A strip of protein surface that mixes acidic, basic and greasy side chains poses a chemical problem: a binder has to cover the hydrocarbon without leaving polar groups stripped of water and unpaired. The target here, a gamma-glutamylcyclotransferase AIG2-like domain-containing protein from Candidatus Roizmanbacteria, offered such a surface across its strands and loops, and the binder was a nanobody. All structures and binding effects described here came from prediction, not from measurement.

Target sequence: MIQYSMDPALKKVVFTFGTLYEPRITKALLGELPEYFDAELVGFSIYRGGPDQLPDKVKQDIIAHRGSLGGLTYHFAKPDDSENVITGRAWMITDLQEKILDAWERYPAWYQKQDVEVQDKQGHLKKAFVYTQDGDGDLVDLAVFERVPGGVQEYISEAKRVREDVLNHI

Starting nanobody: EVQLVESGGGLVQPGGSLRLSCVGSGRTEDILFMGWYRQAPGQEPEFLARIYKRGRTFYADSVKGRFTISRDLAKSTVYLQMDYLKPEDTAVYYCNARLSYDGDDAWGQGTQVTVSS

A model of the two together, with the target as the first chain:
């Protein structure tokens, strides 16, 4: 068996701040917990969207999976000239893990990717990307932002389903 | 482009204070943020403090509470006020300006700070 030790400069680094900040959910999604560091993203804010802001293809997929769009809300990061700070985690991921994340985020139909720099606890700037949207939404007050609304177990179950779907479709 | 010139370094007794200045010139409107680093002989450079375009600051834990970054936008100048200096603070201090998130930076020549034991 060949075990890789990849140079961090060769891996992609993803910044997460919402449900994928929680290691139990991220591990369930990606199969193993990637190396990570706590990080901050400056100059982005968190917005909340609802069903009316979804692209038509995403609406159709969610209805097929969940039966309806009722009660759907979601959060996304967007640059906005603020100096707000989003706290989160920067994960060093493989190409396969990125494909799984793309499925989770429904990239490119729903979320997009944006190259950013995040700062670690020592103030060092590290290159990363973050899933974003360019759509409309309501600005979220960071003081009351909940990373994992509704509890961890439901997200773990969904994460495992998404991972299995990706792996079965190769 | 952007040029940075530091000043204010020197010899100081333990417990003393110094104020470093960094004057920027050139296309300073392109600067995303500015900050201070230091490097002692044989060590990697250490981040100290950063100030963003709209004034948000960030400090390394090692200097929080003792060092203060500030600026004068009209003069394109960033300051580092250093209080309660210790021998461990002895280093060359560098001003930095970030010009793009792809890592395009401007650096000053450095100014020596020596805290005598």
């Amino acid at each position: 068996m060949i075990q890789y030790s990849m140079d961090p400069a060769l891996k992609k680094v993803v910044f997460t701040f919402g449900t994928l900040y929680e290691p139990r959910i991220t591990k369930a999604l990606l199969g193993e917990l990637p190396e990570y560091f706590d990080a901050e993203l400056v100059g982005f804010s968190i917005y909340r969207g609802g069903p009316d802001q979804l692209p038509d293809k995403v609406k159709q997929d969610i209805i097929a999976h969940r039966g309806s769009l009722g009660g759907l809300t979601y959060h996304f990061a967007k640059p906005d000239d603020s100096e707000n700070v989003i706290t989160g985690r920067a994960w060093m991921i493989t190409d396969l893990q990125e494909k799984i994340l793309d499925a989770w985020e429904r990239y490119p139909a729903w979320y997009q990717k944006q190259d950013v720099e995040v700062q670690d606890k020592q103030g060092h700037l590290k290159k990363a990307f973050v899933y974003t949207q360019d759509g409309d939404g309501d600005l979220v007050d960071l003081a009351v932002f909940e990373r994992v609304p509704g509890g961890v177990q439901e997200y773990i179950s969904e994460a495992k389903r998404v991972r299995e779907d990706v792996l079965n479709h190769i | 482009e952007v040029q940075l010139v530091e000043s204010g370094g020197g010899l100081v007794q333990p417990g003393g204070s110094l104020r470093l200045s960094c004057v920027g010139s050139g296309r300073t409107e392109d600067i995303l943020f500015m900050g201070w680093y230091r490097q002692a002989p044989g060590q990697e450079p250490e981040f100290l403090a950063r100030i963003y375009k709209r004034g948000r600051t960030f400090y390394a834990d090692s200097v929080k509470g003792r060092f203060t970054i500030s600026r004068d936008l009209a003069k394109s100048t960033v300051y580092l006020q250093m209080d309660y200096l210790k021998p461990e603070d002895t280093a060359v201090y560098y001003c930095n300006a970030r010009l793009s998130y792809d890592g395009d930076d401007a650096w000053g020549q450095g100014t020596q700070v020596t805290v005598s034991s």

Residues were numbered sequentially along each chain, without an antibody numbering scheme. At the start, the binder's CDR2 lay against target Glu83 and Gln119, its Phe33 and framework Phe47 rested on target Leu125 and Gly123, and its Arg98 formed a salt bridge with target Glu117. Each step mutated the binder and was compared with the parent sequence, the best design up to that point.

The first step, Arg56Val in CDR2, increased predicted affinity. Arginine had hydrogen-bonded with target Glu83 and touched target Val85, whereas valine simply leaned on Glu83. The lost contacts did not explain the gain, though a compact side chain may have been cheaper to confine than a long, charged one. This became the parent sequence.

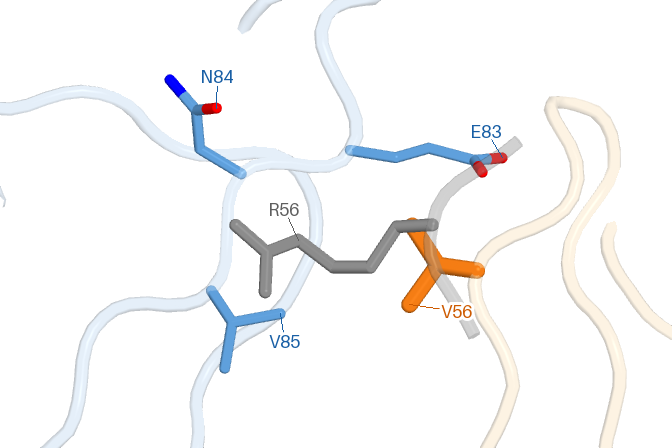
Arg56Val beside target Glu83, Asn84 and Val85, with the old side chain gray, the new one orange and target residues blue. In every panel, a dashed line is a polar contact in that particular model; the text goes by what most predictions agree on, which may be fewer bonds.

With Lys53Arg + Gly55Pro, predicted affinity decreased sharply. Both CDR2 residues had hydrogen-bonded to target Glu83 through their backbones, and the variant could not be placed reliably on the target. Proline lacks an amide hydrogen and restricts the backbone, making it the likelier cause, but it was not tested alone. Neither mutation was kept.

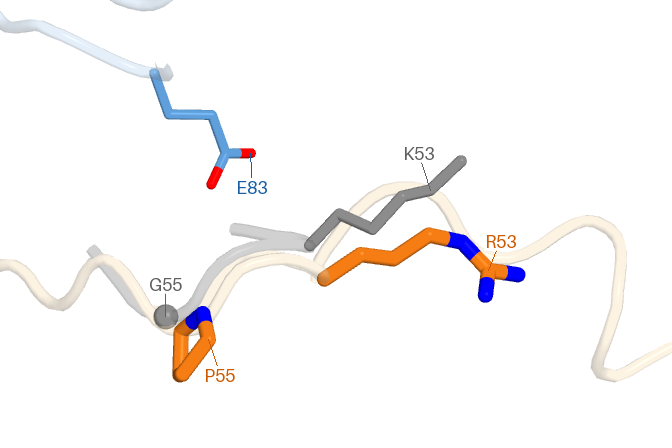
Lys53Arg + Gly55Pro near target Glu83.

Phe58Leu, also in CDR2, brought a large decrease in predicted affinity. The ring had lain against target Glu40 and Gln119, and with leucine no dependable binding arrangement emerged. A branched side chain probably could not replace that broad, flat face, so Phe58 stayed.

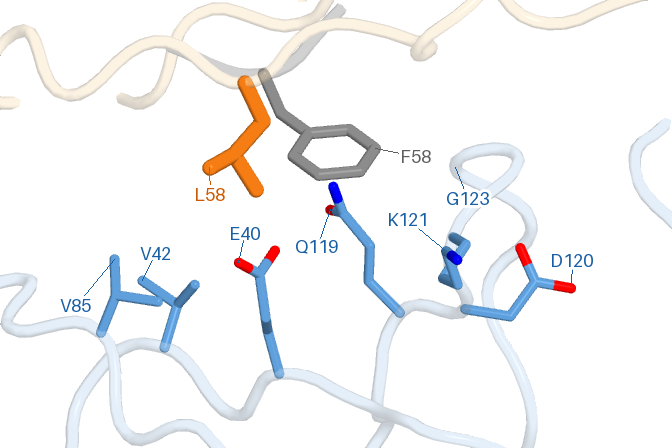
Phe58Leu with target Glu40, Gln119, Lys121 and Gly123.

Next came Val56Tyr + Gly103Trp, and predicted affinity increased. Where valine had touched only target Glu83, tyrosine covered target Val42 and Val85 and hydrogen-bonded to Glu40, a natural fit for a ring with a polar tip. In CDR3, tryptophan reached target Glu117 from a position that had made no lasting contact. Either could have supplied the gain, and both entered the parent sequence.

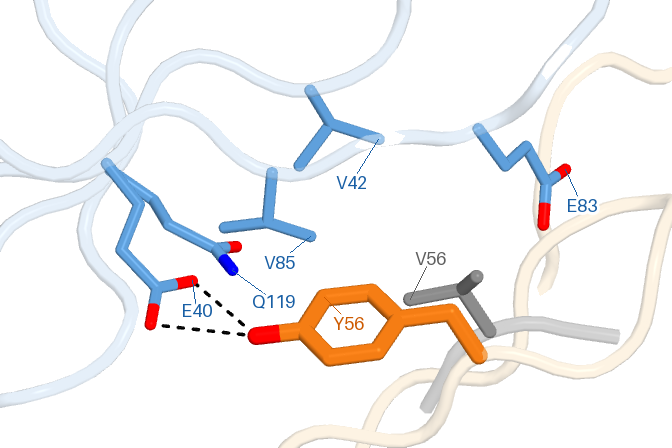
Val56Tyr with target Glu40, Val42, Glu83 and Val85.

Predicted affinity increased with Met34Arg + Tyr52Trp + Lys53Arg + Tyr101Gly. Binder Trp52 kept tyrosine's contacts with target Val42 and Glu83 but gave up its hydrogen bond to Gln119, while binder Arg53 preserved the backbone bond to Glu83. Positions 34 and 101 had no steady target contact before or after. The larger ring may have buried more surface, although no mutation could be credited separately. All four were carried forward, and the acceptance of Arg53 strengthened the earlier suspicion of proline.

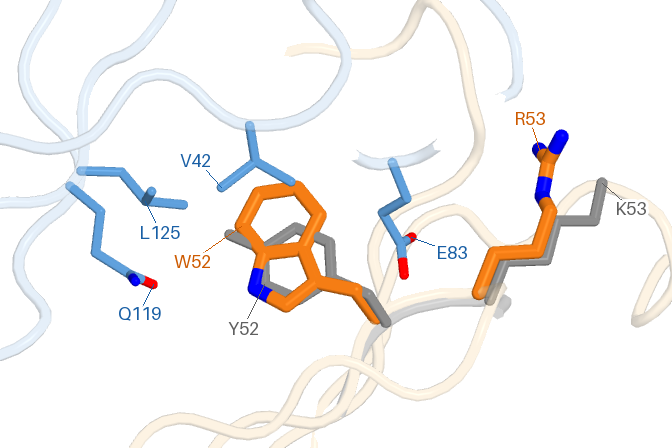
Tyr52Trp + Lys53Arg near target Val42, Glu83, Gln119 and Leu125.

For Tyr56Trp + Trp103Leu, predicted affinity decreased steeply, and the complex became uncertain. The pair removed the hydroxyl that bonded to target Glu40 and the indole that by now spanned target Val116, Glu117 and Lys127. Too much bulk at 56 or too little at 103 could have been responsible. The parent sequence was retained.

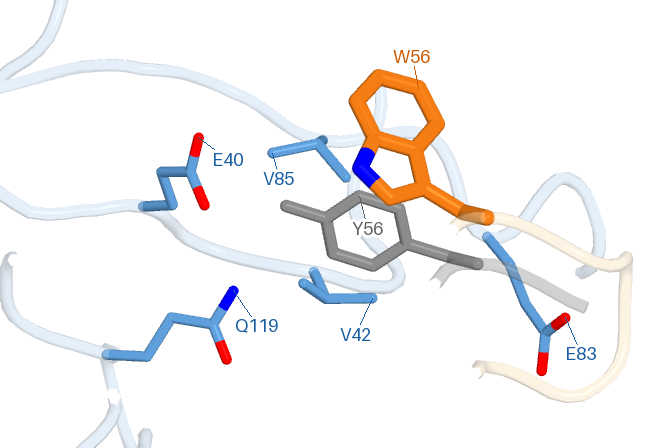
Tyr56Trp beside target Glu40, Val42 and Val85.

Phe58Leu, repeated in the newer parent sequence, again caused a large decrease in predicted affinity. Phenylalanine had covered target Gln119, Lys121 and Gly123, but leucine reached only Gln119, and binder Trp103 lost target Val116. New contacts elsewhere, including a hydrogen bond from binder Trp52 to target Gln119, did not compensate. Coverage of this target loop seemed to matter, and leucine was rejected.

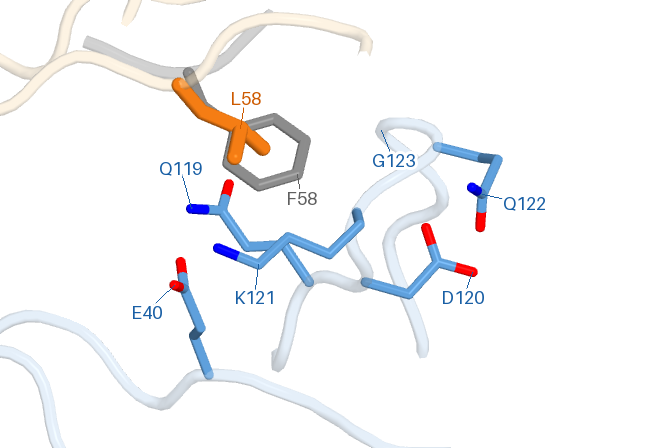
Phe58Leu against target Gln119, Lys121 and Gly123.

Arg50Ile decreased predicted affinity severely. This CDR2 arginine had hydrogen-bonded to target Gln119 and the backbone of Gly123 while resting on Leu125. Isoleucine has neither that reach nor side-chain hydrogen-bond donors, which plausibly explained why no convincing complex was found. Arg50 remained.

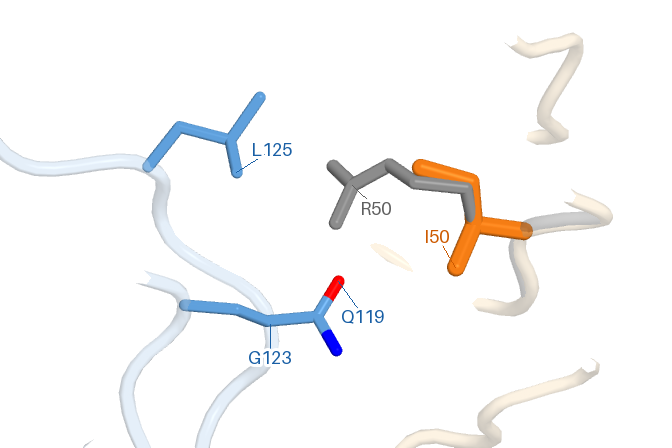
Arg50Ile laid onto the parent's pose, with target Gln119, Gly123 and Leu125.

A large decrease in predicted affinity followed Arg50Tyr + Tyr56Ile, which was discarded. The binder's position was again unresolved. A single hydroxyl was probably a poor substitute for arginine's bonds to target Gln119 and Gly123, and isoleucine could not bond to target Glu40, but the two effects were inseparable.

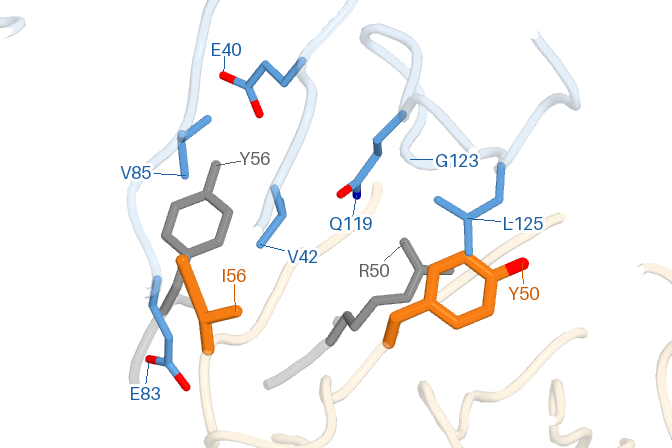
Arg50Tyr + Tyr56Ile with target Glu40, Val42, Gln119 and Gly123.

In CDR1, Glu29Asp + Leu32Arg increased predicted affinity. Position 29 made no steady target contact with either acid, and Arg32 only grazed target Val42 and Glu83, where leucine had grazed Glu83. These contacts explained little, though added positive charge may have suited the acidic neighborhood. The pair joined the parent sequence.

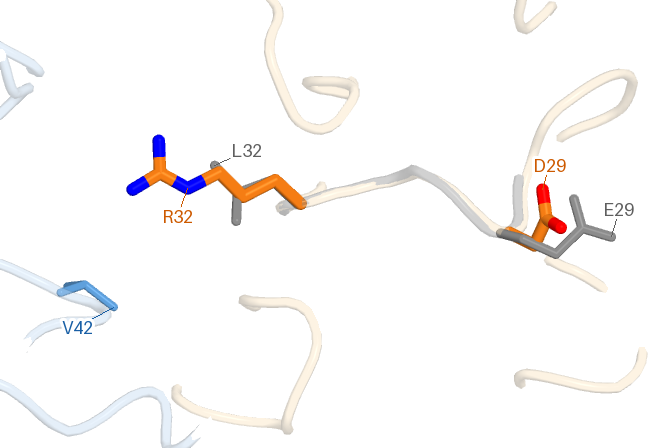
Glu29Asp + Leu32Arg, shown with target Val42.

After Arg32Pro + Arg50Gln + Tyr56Asn + Arg98Pro, predicted affinity decreased drastically, with no credible placement of the binder. The step shortened the residues that bonded to target Gln119, Gly123 and Glu40, removed the salt bridge to target Glu117, and put prolines into two loops. No single cause could be assigned, and nothing was kept.

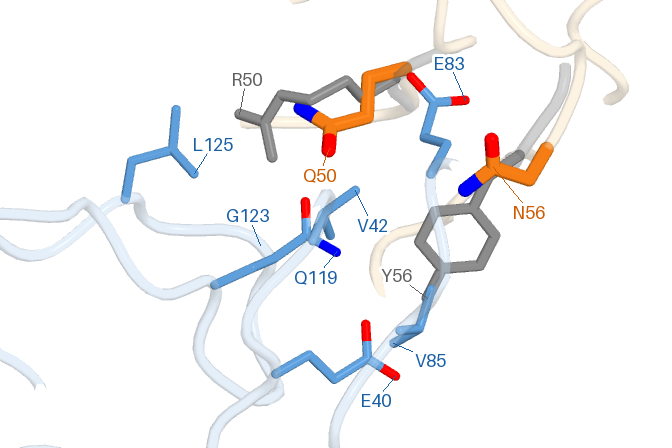
Arg50Gln + Tyr56Asn laid onto the parent's pose, with target Glu40, Gln119 and Gly123.

Tyr56Met + Arg98Val produced a large decrease in predicted affinity and left the binding mode undefined. Methionine could not reproduce tyrosine's bond to target Glu40, nor valine the salt bridge to target Glu117. Losing partners for these acids was a reasonable explanation, with neither loss isolated. The parent sequence stood.

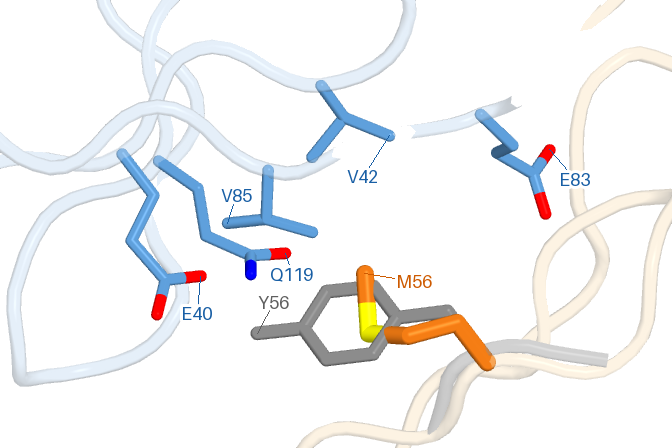
Tyr56Met laid onto the parent's pose, with target Glu40, Val42 and Val85.

Predicted affinity decreased with Phe33Leu in CDR1. The ring had sat on target Leu125, whereas leucine only brushed it and Glu117. Binder Arg32 gained a salt bridge to target Glu117, but binder Trp52, Arg53 and Arg54 lost contacts with target Glu83. This suggested that the ring helped seat CDR2 as well, and Phe33 was retained.

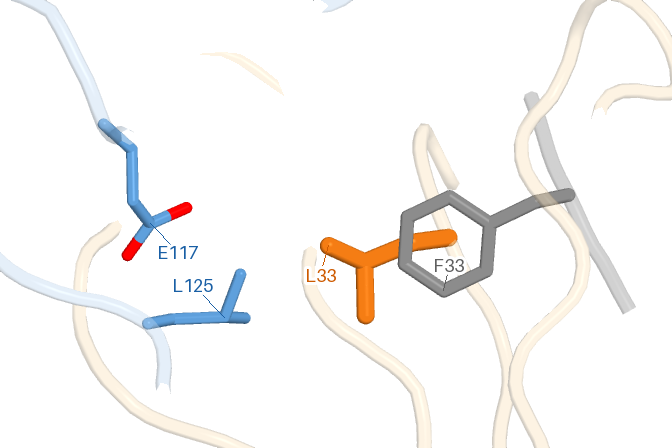
Phe33Leu beside target Glu117 and Leu125.

Phe58Arg decreased predicted affinity, though less than leucine had in earlier parents. Arginine still lay along target Gln119 and Lys121, and added a salt bridge to Glu40 and hydrogen bonds to the backbone of Asp120 and Lys121. However, it left target Gly123, and binder Trp52 lost target Glu83. The new polar bonds perhaps failed to repay the cost of shedding water and losing the ring. The mutation was dropped.

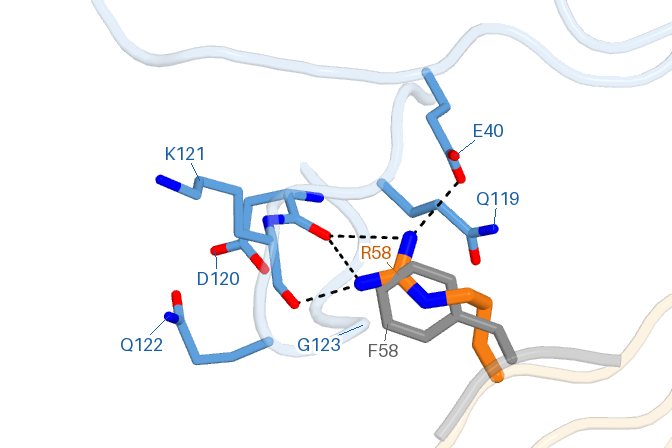
Phe58Arg with target Glu40, Gln119, Asp120, Lys121 and Gly123.

Rewriting CDR2 with Arg50Leu + Trp52Arg + Arg53Tyr + Tyr56Asn decreased predicted affinity heavily. No trustworthy complex remained. The step removed the donors to target Gln119 and Gly123, both rings over target Val42, and the salt bridge that binder Arg53 now made with target Asp81. Any of these could have mattered, and the variant was set aside.

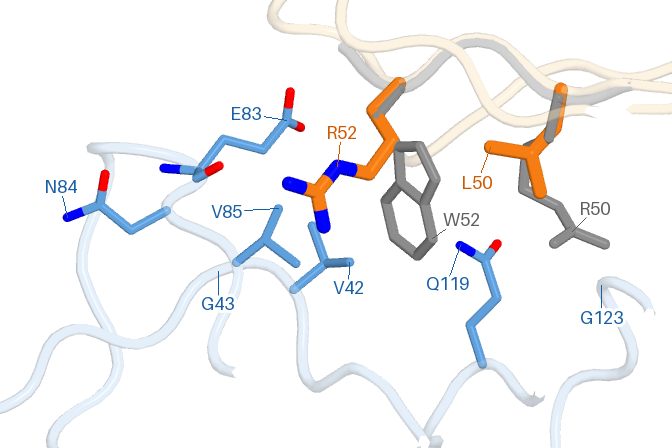
Arg50Leu + Trp52Arg laid onto the parent's pose, with target Val42, Glu83, Gln119 and Gly123.

With Arg54Tyr + Trp103Tyr, predicted affinity decreased. Binder Tyr54 kept contact with target Asp81 and Glu83, including the backbone bond to Glu83, but lost arginine's hydrogen bond to the Asp81 backbone. Binder Tyr103 touched target Glu117 without reaching Val116 or Lys127. Both losses probably contributed, in unknown shares, and neither mutation was adopted.

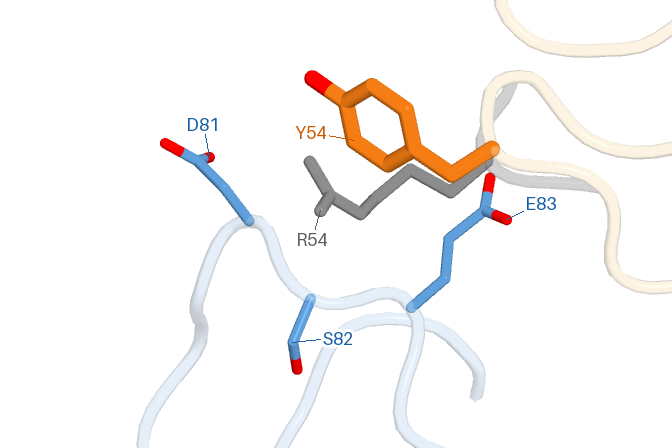
Arg54Tyr beside target Asp81, Ser82 and Glu83.

The best design was therefore the one from the tenth step, which differed from the start by Glu29Asp + Leu32Arg + Met34Arg + Tyr52Trp + Lys53Arg + Arg56Tyr + Tyr101Gly + Gly103Trp. Its predicted affinity was far higher than the starting nanobody's, and its modelled interface was moderately confident.

Final nanobody: EVQLVESGGGLVQPGGSLRLSCVGSGRTDDIRFRGWYRQAPGQEPEFLARIWRRGYTFYADSVKGRFTISRDLAKSTVYLQMDYLKPEDTAVYYCNARLSGDWDDAWGQGTQVTVSS

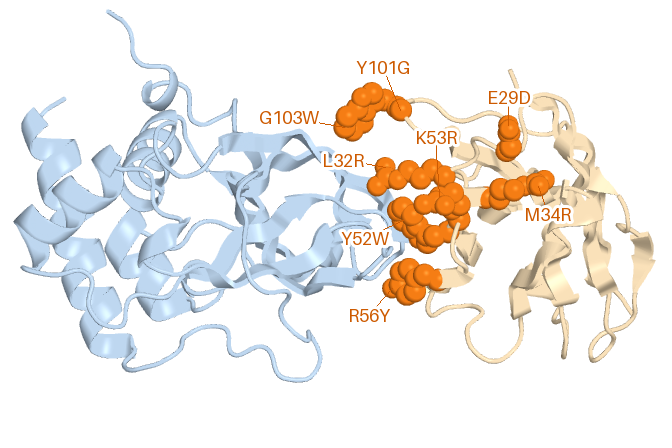
The final complex, with the target pale blue, the binder pale orange and side chains that differ from the start as orange spheres.

The predictions favored a binder that combined aromatic cover with well-placed arginines. Single mutations gave the clearest support to Arg50, bonding to target Gln119 and Gly123, to Phe58 over target Gln119, Lys121 and Gly123, and to Phe33 on target Leu125. Combined mutations favored, less certainly, Trp52 over target Val42, Tyr56 reaching target Glu40, and Trp103 across target Val116, Glu117 and Lys127. The target's acids were met by binder Arg53 and Arg54 around Asp81, the CDR2 backbone at Glu83, and binder Arg98 at Glu117. The predictions argued against shrinking the interface rings, replacing Arg50, putting proline in the contacting loops, or trading Phe58 for extra polar bonds.